# Editing a minibinder against zebrafish EEF1A lysine methyltransferase 1

Target, EEF1A lysine methyltransferase 1 from Danio rerio: MSQFWYSEETASRLAEELLQQAGEHGRIACLSAPSVYQKLKQLESVRSDGVSAVLLEFDRRFAAYGDEFVFYDYNNPLCLPEDLLPQSFDIVIADPPYLSEECLSKVTLTVKHLTKGKILLCTGAIMEEHAGKLLDLKMCSFLPRHNHNLANEFRCYVNYESRLLS

Starting minibinder, 86 residues: MDPNSPAGRRHLRRLAKMYRVILIAFVLNVFFLTDYYQERFAQMRASGEATPEDFAQAAADHRAELNDLIRKFADSLKELKKKLAQ

Predicted structure:
Amino acid sequence: MSQFWYSEETASRLAEELLQQAGEHGRIACLSAPSVYQKLKQLESVRSDGVSAVLLEFDRRFAAYGDEFVFYDYNNPLCLPEDLLPQSFDIVIADPPYLSEECLSKVTLTVKHLTKGKILLCTGAIMEEHAGKLLDLKMCSFLPRHNHNLANEFRCYVNYESRLLS
Amino acid sequence: MDPNSPAGRRHLRRLAKMYRVILIAFVLNVFFLTDYYQERFAQMRASGEATPEDFAQAAADHRAELNDLIRKFADSLKELKKKLAQ
């Protein structure tokens, strides 16, 4: 659950991308991506764009963030509060906890339910074919970095044009 | 700014919310860092292949990351204090 801590530089780049894509008064869903959510909250103190974010996370300790926290278990991908209206998020970032087609397929159901259209997926390079098949995503040239060594190389995948991740 | 004015009161409430966000992030990140290293030590013990040097390095890595969290927390509080003085 807490195993994918992005570097400060990566978390900042992803937060900036999300803010740019969401636009003024936009809504961001952070699906299993708590370090990016934390960066967004950190930046909130210096921004006046009216952007809001929701954190969907398995670890209930994140409930400390209050109403922006939603408990999320990818094994029940559509078990969501009714106030999370379908297709109400300008962009969804997802960081699935496992590098498997099964996990990605379940997370895909949640992502498609939440997004108005824009998707930013952060997962292993080995998942490129599945990301394309399931979500019609293309790999970005930006290479995300983590604070700890990972067994697999990670990539960002999007279904829109991104200047910051290209 | 007059802290007892309506605008001053709104400003103070915003700063209190910012402090709460800073504190929550710090506490959670300390817990998750602790969990990460507890799992790393457990895996090292279970493998039977970790040397005393490996345990010492893991302990040093944990202390370094905790110090970084504390530094970031202190920096965030310094920035908040600057806004309070405005």

The site combined the target's aromatic Trp5, Phe62 and Tyr65 with polar and charged residues, including Gln38, Lys41, Ser45 and Arg61. The binder's first helix lay across this surface, while its second reached target His148 and Glu8.

All structures and binding outcomes here are in silico predictions, not measurements. Each mutant was built on and compared with the parent sequence, meaning the best design up to that point.

## 1. M18S + I22H

The binder with M18S + I22H was predicted to outbind the parent sequence. On the first helix, Met18 had rested against target Ser45, which the smaller Ser18 only grazed. His22 met target Gln42, whereas Ile22 had lacked a steady partner, and binder Arg20 gained a hydrogen bond to the backbone of target Ala64. Polar side chains may suit this polar patch, though neither edit was tested alone. Both were carried forward.

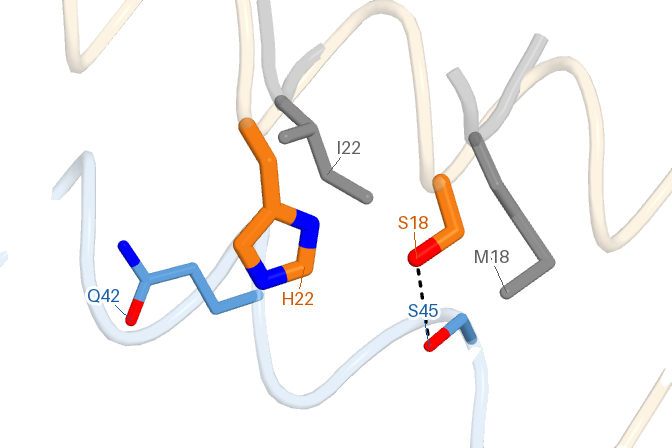
M18S + I22H beside target Gln42 and Ser45, with old side chains gray, new ones orange and target residues blue. Throughout, dashed lines are the polar contacts of just the one model drawn; the text counts only contacts that most of the models share.

## 2. L28D

L28D probably left the binder holding the target far less tightly, according to the model. Binder Leu28 had nestled among target Arg61, Phe62 and Tyr65; with aspartate there, no reliable binding arrangement emerged. Burying a charge against aromatic rings likely cost more than the nearby arginine could repay. Leu28 stayed.

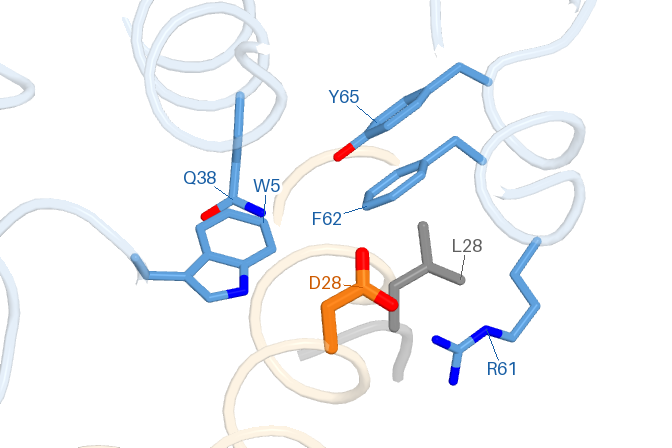
L28D among target Trp5, Gln38, Arg61, Phe62 and Tyr65.

## 3. V21I + F31M + F32A

The prediction was that V21I + F31M + F32A left binding about unchanged. Binder Ile21 kept target Lys41 but lost Gln42, and Met31 leaned more fully on target Arg61. Ala32 gave up the ring's contacts with target Trp5, Asp59, Arg61 and Phe62, touching Gln3 and Phe4 instead. Gains may have offset losses, and the parent sequence stood.

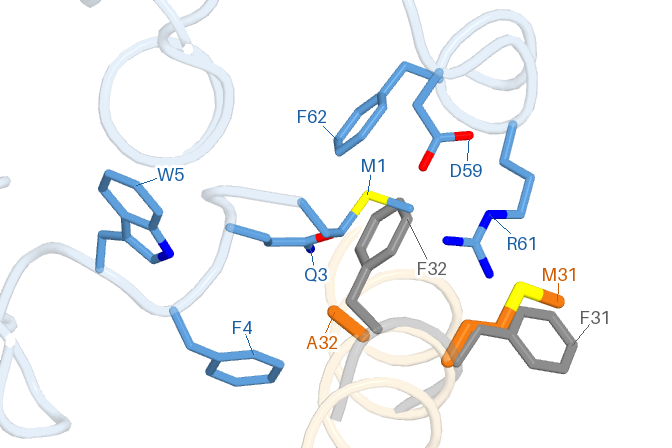
F31M + F32A with target Gln3, Phe4, Trp5, Arg61 and Phe62.

## 4. R14H + V21I + A25D

For R14H + V21I + A25D, the computed effect on binding was slightly favorable. Binder His14 settled against target Ser45, which Arg14 had only brushed, and Ile21 stayed on target Lys41. Asp25 kept alanine's contact with target Gln38 and added a hydrogen bond to Tyr65, whose hydroxyl is a natural partner for a carboxylate. That bond may have helped, but the gain belonged to the set. All three edits entered the parent sequence.

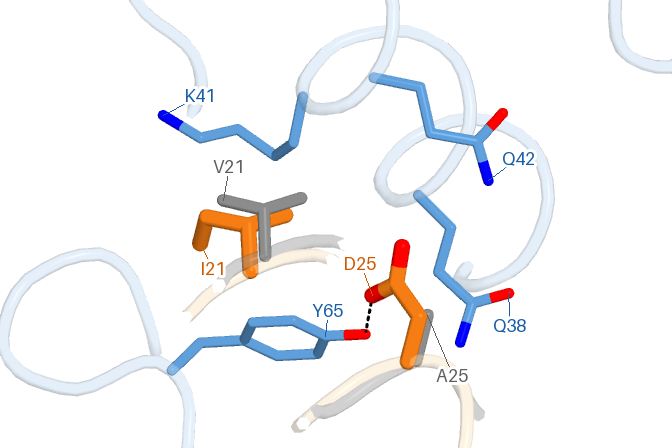
V21I + A25D near target Gln38, Lys41, Gln42 and Tyr65.

## 5. I21D + N29Y + E65Y

The mutant with I21D + N29Y + E65Y was predicted to fall far short of the parent sequence. It could not be placed on the target with confidence. Previously, binder Ile21 had lain against target Lys41, while binder Asn29 and Glu65 had hydrogen-bonded to target Gln38 and His148, respectively. Bulky rings may have fitted those polar pairings poorly, but no single edit could be blamed. None was kept.

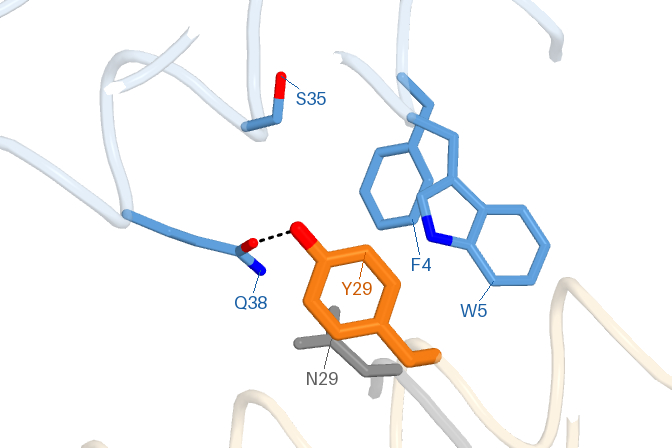
N29Y beside target Phe4, Trp5, Ser35 and Gln38.

## 6. F32I

In the model, F32I probably left the binder attached about as tightly as before. Binder Ile32 retained target Phe4, Trp5 and Phe62, lost Asp59 and Arg61, and picked up Met1. A branched hydrophobic side chain apparently served as well as a ring here. The parent sequence kept Phe32.

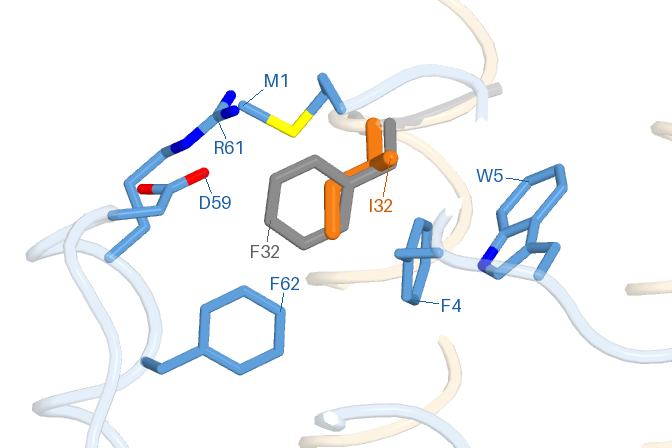
F32I with target Met1, Phe4, Trp5, Asp59, Arg61 and Phe62.

## 7. S18T + I21W

S18T + I21W was expected to weaken binding. Binder Thr18, like serine, hardly reached target Ser45, while Trp21 spread beyond target Lys41 onto Tyr37 and Tyr65. However, binder His14, Arg20 and Asp25 lost contacts with target Ser45, Ala64 and Gln38, respectively. The large indole may have gained its surface at its neighbors' expense. Both edits were dropped.

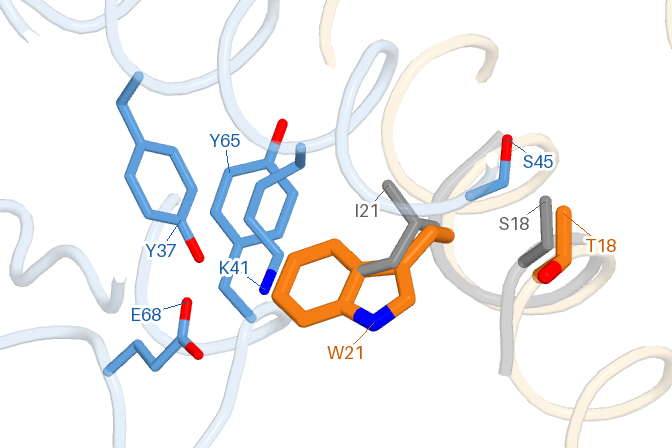
S18T + I21W near target Tyr37, Lys41, Ser45 and Tyr65.

## 8. D25A + F32S + H62F

The predicted effect of D25A + F32S + H62F on binding was unfavorable. Binder Ala25 could not hydrogen-bond to target Tyr65. Ser32 bonded to target Ser2 but left Trp5, Asp59, Arg61 and Phe62, while binder position 62, on the second helix, had no lasting contact before or after. The losses at 25 and 32 were the likelier causes, and the mutant was set aside.

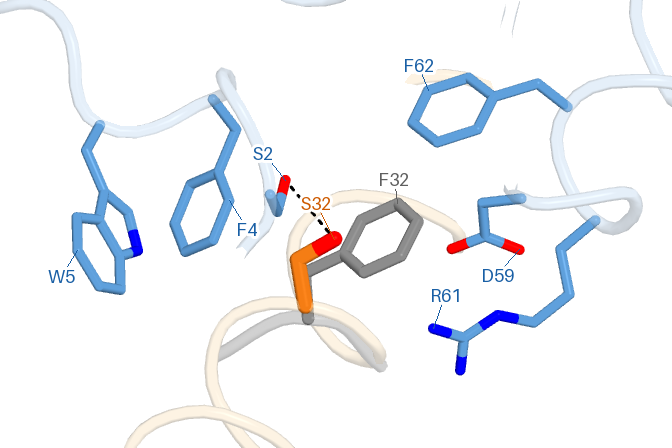
F32S with target Ser2, Phe4, Trp5, Arg61 and Phe62.

## 9. K17R + D25Y

The binder with K17R + D25Y underperformed the parent sequence in the predictions. Unlike the unengaged Lys17, binder Arg17 formed salt bridges with target Glu44 and Glu68, but it also approached the positive Lys41. Tyr25 lay against target Gln38 and Gln42 without bonding to Tyr65. Repulsion, the missing bond or both may have outweighed the new ion pairs. Neither edit was retained.

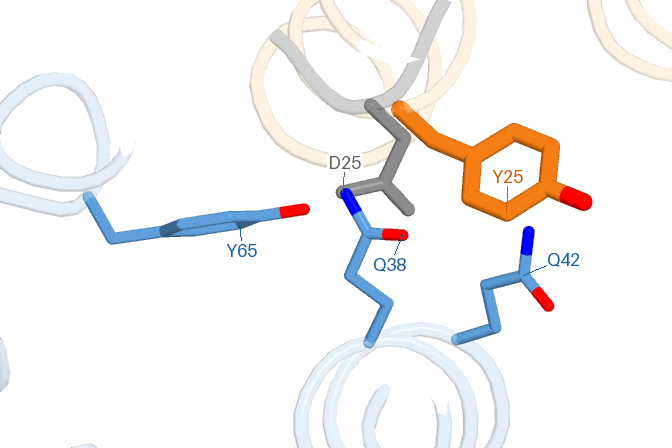
D25Y beside target Gln38, Gln42 and Tyr65.

## 10. Q57E

Q57E most likely left the modelled binding about as tight as before. Neither glutamine nor glutamate at this second-helix position engaged the target steadily. Elsewhere, binder Phe32 and Tyr36 picked up target Met1, while His14 and Arg20 lost their partners, shifts with no obvious link to the edit. The parent sequence was unchanged.

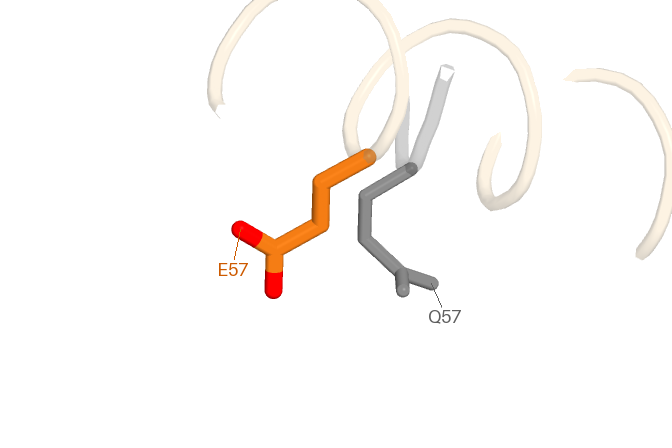
Q57E, with no target residue close enough to be drawn.

## 11. D25V + K83T

The prediction was that D25V + K83T weakened binding. Binder Val25 touched target Gln38, Gln42 and Tyr65, but its side chain could form no hydrogen bond. Binder position 83 made no steady contact with either side chain. This suggested that nonpolar contact at 25 was a poor substitute for aspartate's bond to target Tyr65. The edits were discarded.

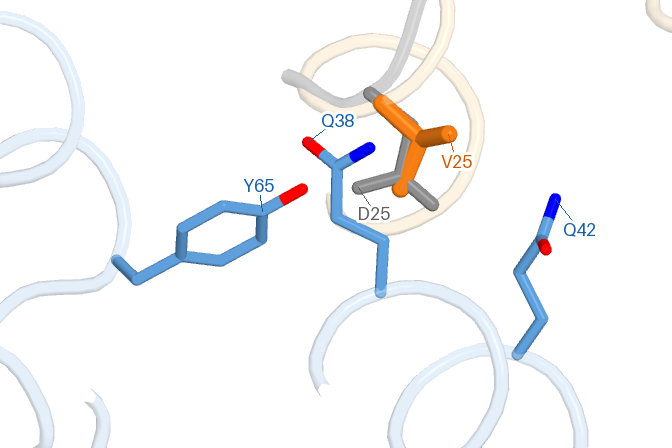
D25V beside target Gln38, Gln42 and Tyr65.

## 12. D25N + N29H + D35G

For D25N + N29H + D35G, the computed effect on binding was strongly unfavorable. Binder Asn25 still hydrogen-bonded to target Tyr65, so that bond alone was not enough. His29 bonded to target Trp5 in place of Gln38, and Gly35 lost the salt bridge to target Arg61. The binder also shifted, separating its Ile24 from target Ala64. Glycine may have loosened the helix as well as removing a charge, though its share was not isolated. Nothing was carried forward.

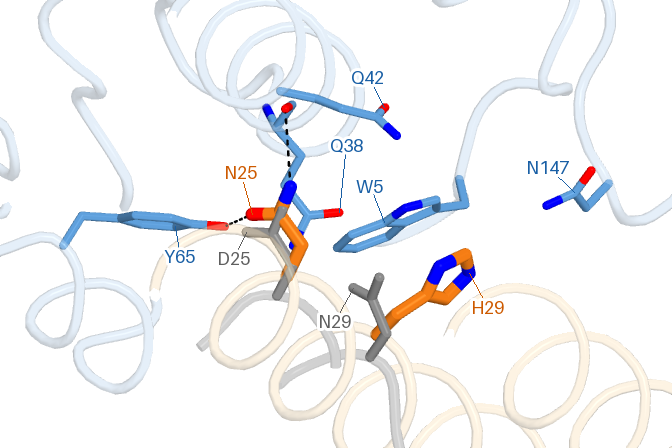
D25N + N29H with target Trp5, Gln38, Gln42 and Tyr65.

## 13. F31D

The binder with F31D was predicted to outbind the parent sequence slightly. Binder Asp31, like Phe31, only skimmed target Arg61, and Asp25 lost some packing against target Tyr65, so the contacts did not explain the gain. Longer-range attraction between the new carboxylate and the arginine was one possibility. The edit was kept.

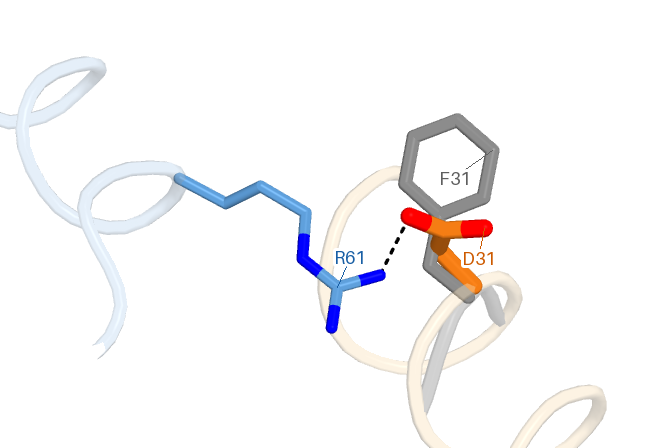
F31D near target Arg61.

## 14. R20L + D35Y

R20L + D35Y probably left the binder holding on far less tightly, by the model's estimate. Binder Arg20 had only grazed target Ala64 and Tyr65 in this parent sequence, whereas Asp35 had formed a salt bridge with target Arg61. Neither replacement found a steady partner. The broken salt bridge seemed the likelier cause, echoing mutant 12, and both edits were rejected.

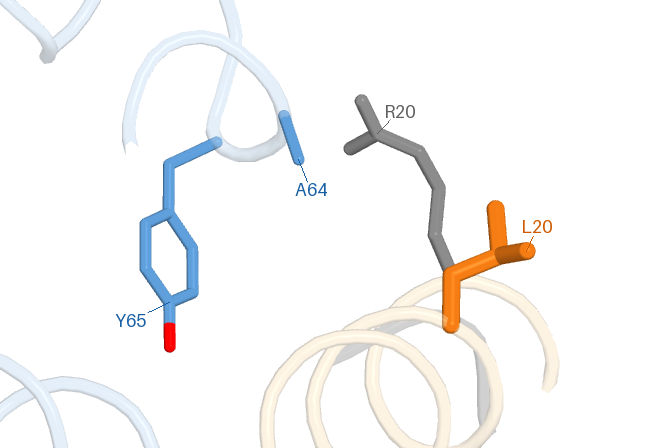
R20L near target Ala64 and Tyr65.

## The resulting design

Mutant 13 was the best overall, carrying R14H + M18S + V21I + I22H + A25D + F31D, and was predicted to bind far better than the start.

Final sequence: MDPNSPAGRRHLRHLAKSYRIHLIDFVLNVDFLTDYYQERFAQMRASGEATPEDFAQAAADHRAELNDLIRKFADSLKELKKKLAQ

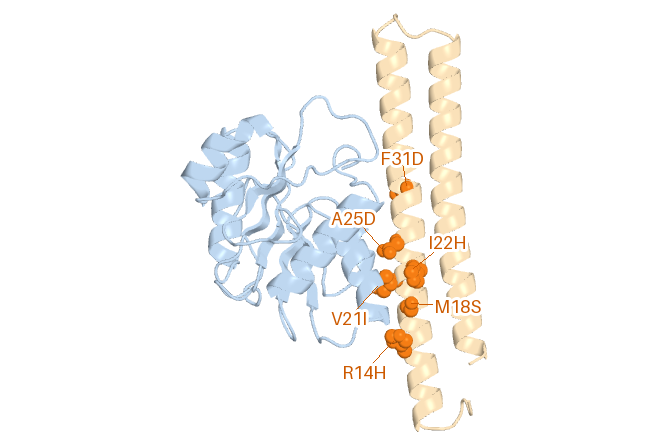
The whole final complex, with the target pale blue, the binder pale orange and side chains that differ from the start as orange spheres.

## What this target wants from a binder

The predictions favor a helix with a hydrophobic center: binder Leu28 against target Arg61, Phe62 and Tyr65, flanked by Ile24 and Phe32. Position 32 was tolerant, accepting isoleucine alone and alanine alongside other edits, although a mutant containing serine there fared worse.

Around that center, they favor matched polar partners: binder Asp25 with target Tyr65 and Gln42, Asn29 with target Gln38, and Asp35 with target Arg61, with a slight further benefit from Asp31. A medium-sized aliphatic residue at 21 appears to suit target Lys41. On the second helix, binder Glu65 and Lys72 paired with target His148 and Glu8, though their individual worth was untested.

The clearest thing to avoid is aspartate at binder position 28. With less certainty, because the edits came in groups, the predictions also disfavor removing the acid at 25 or 35, placing a ring at 29, and putting tryptophan or aspartate at 21.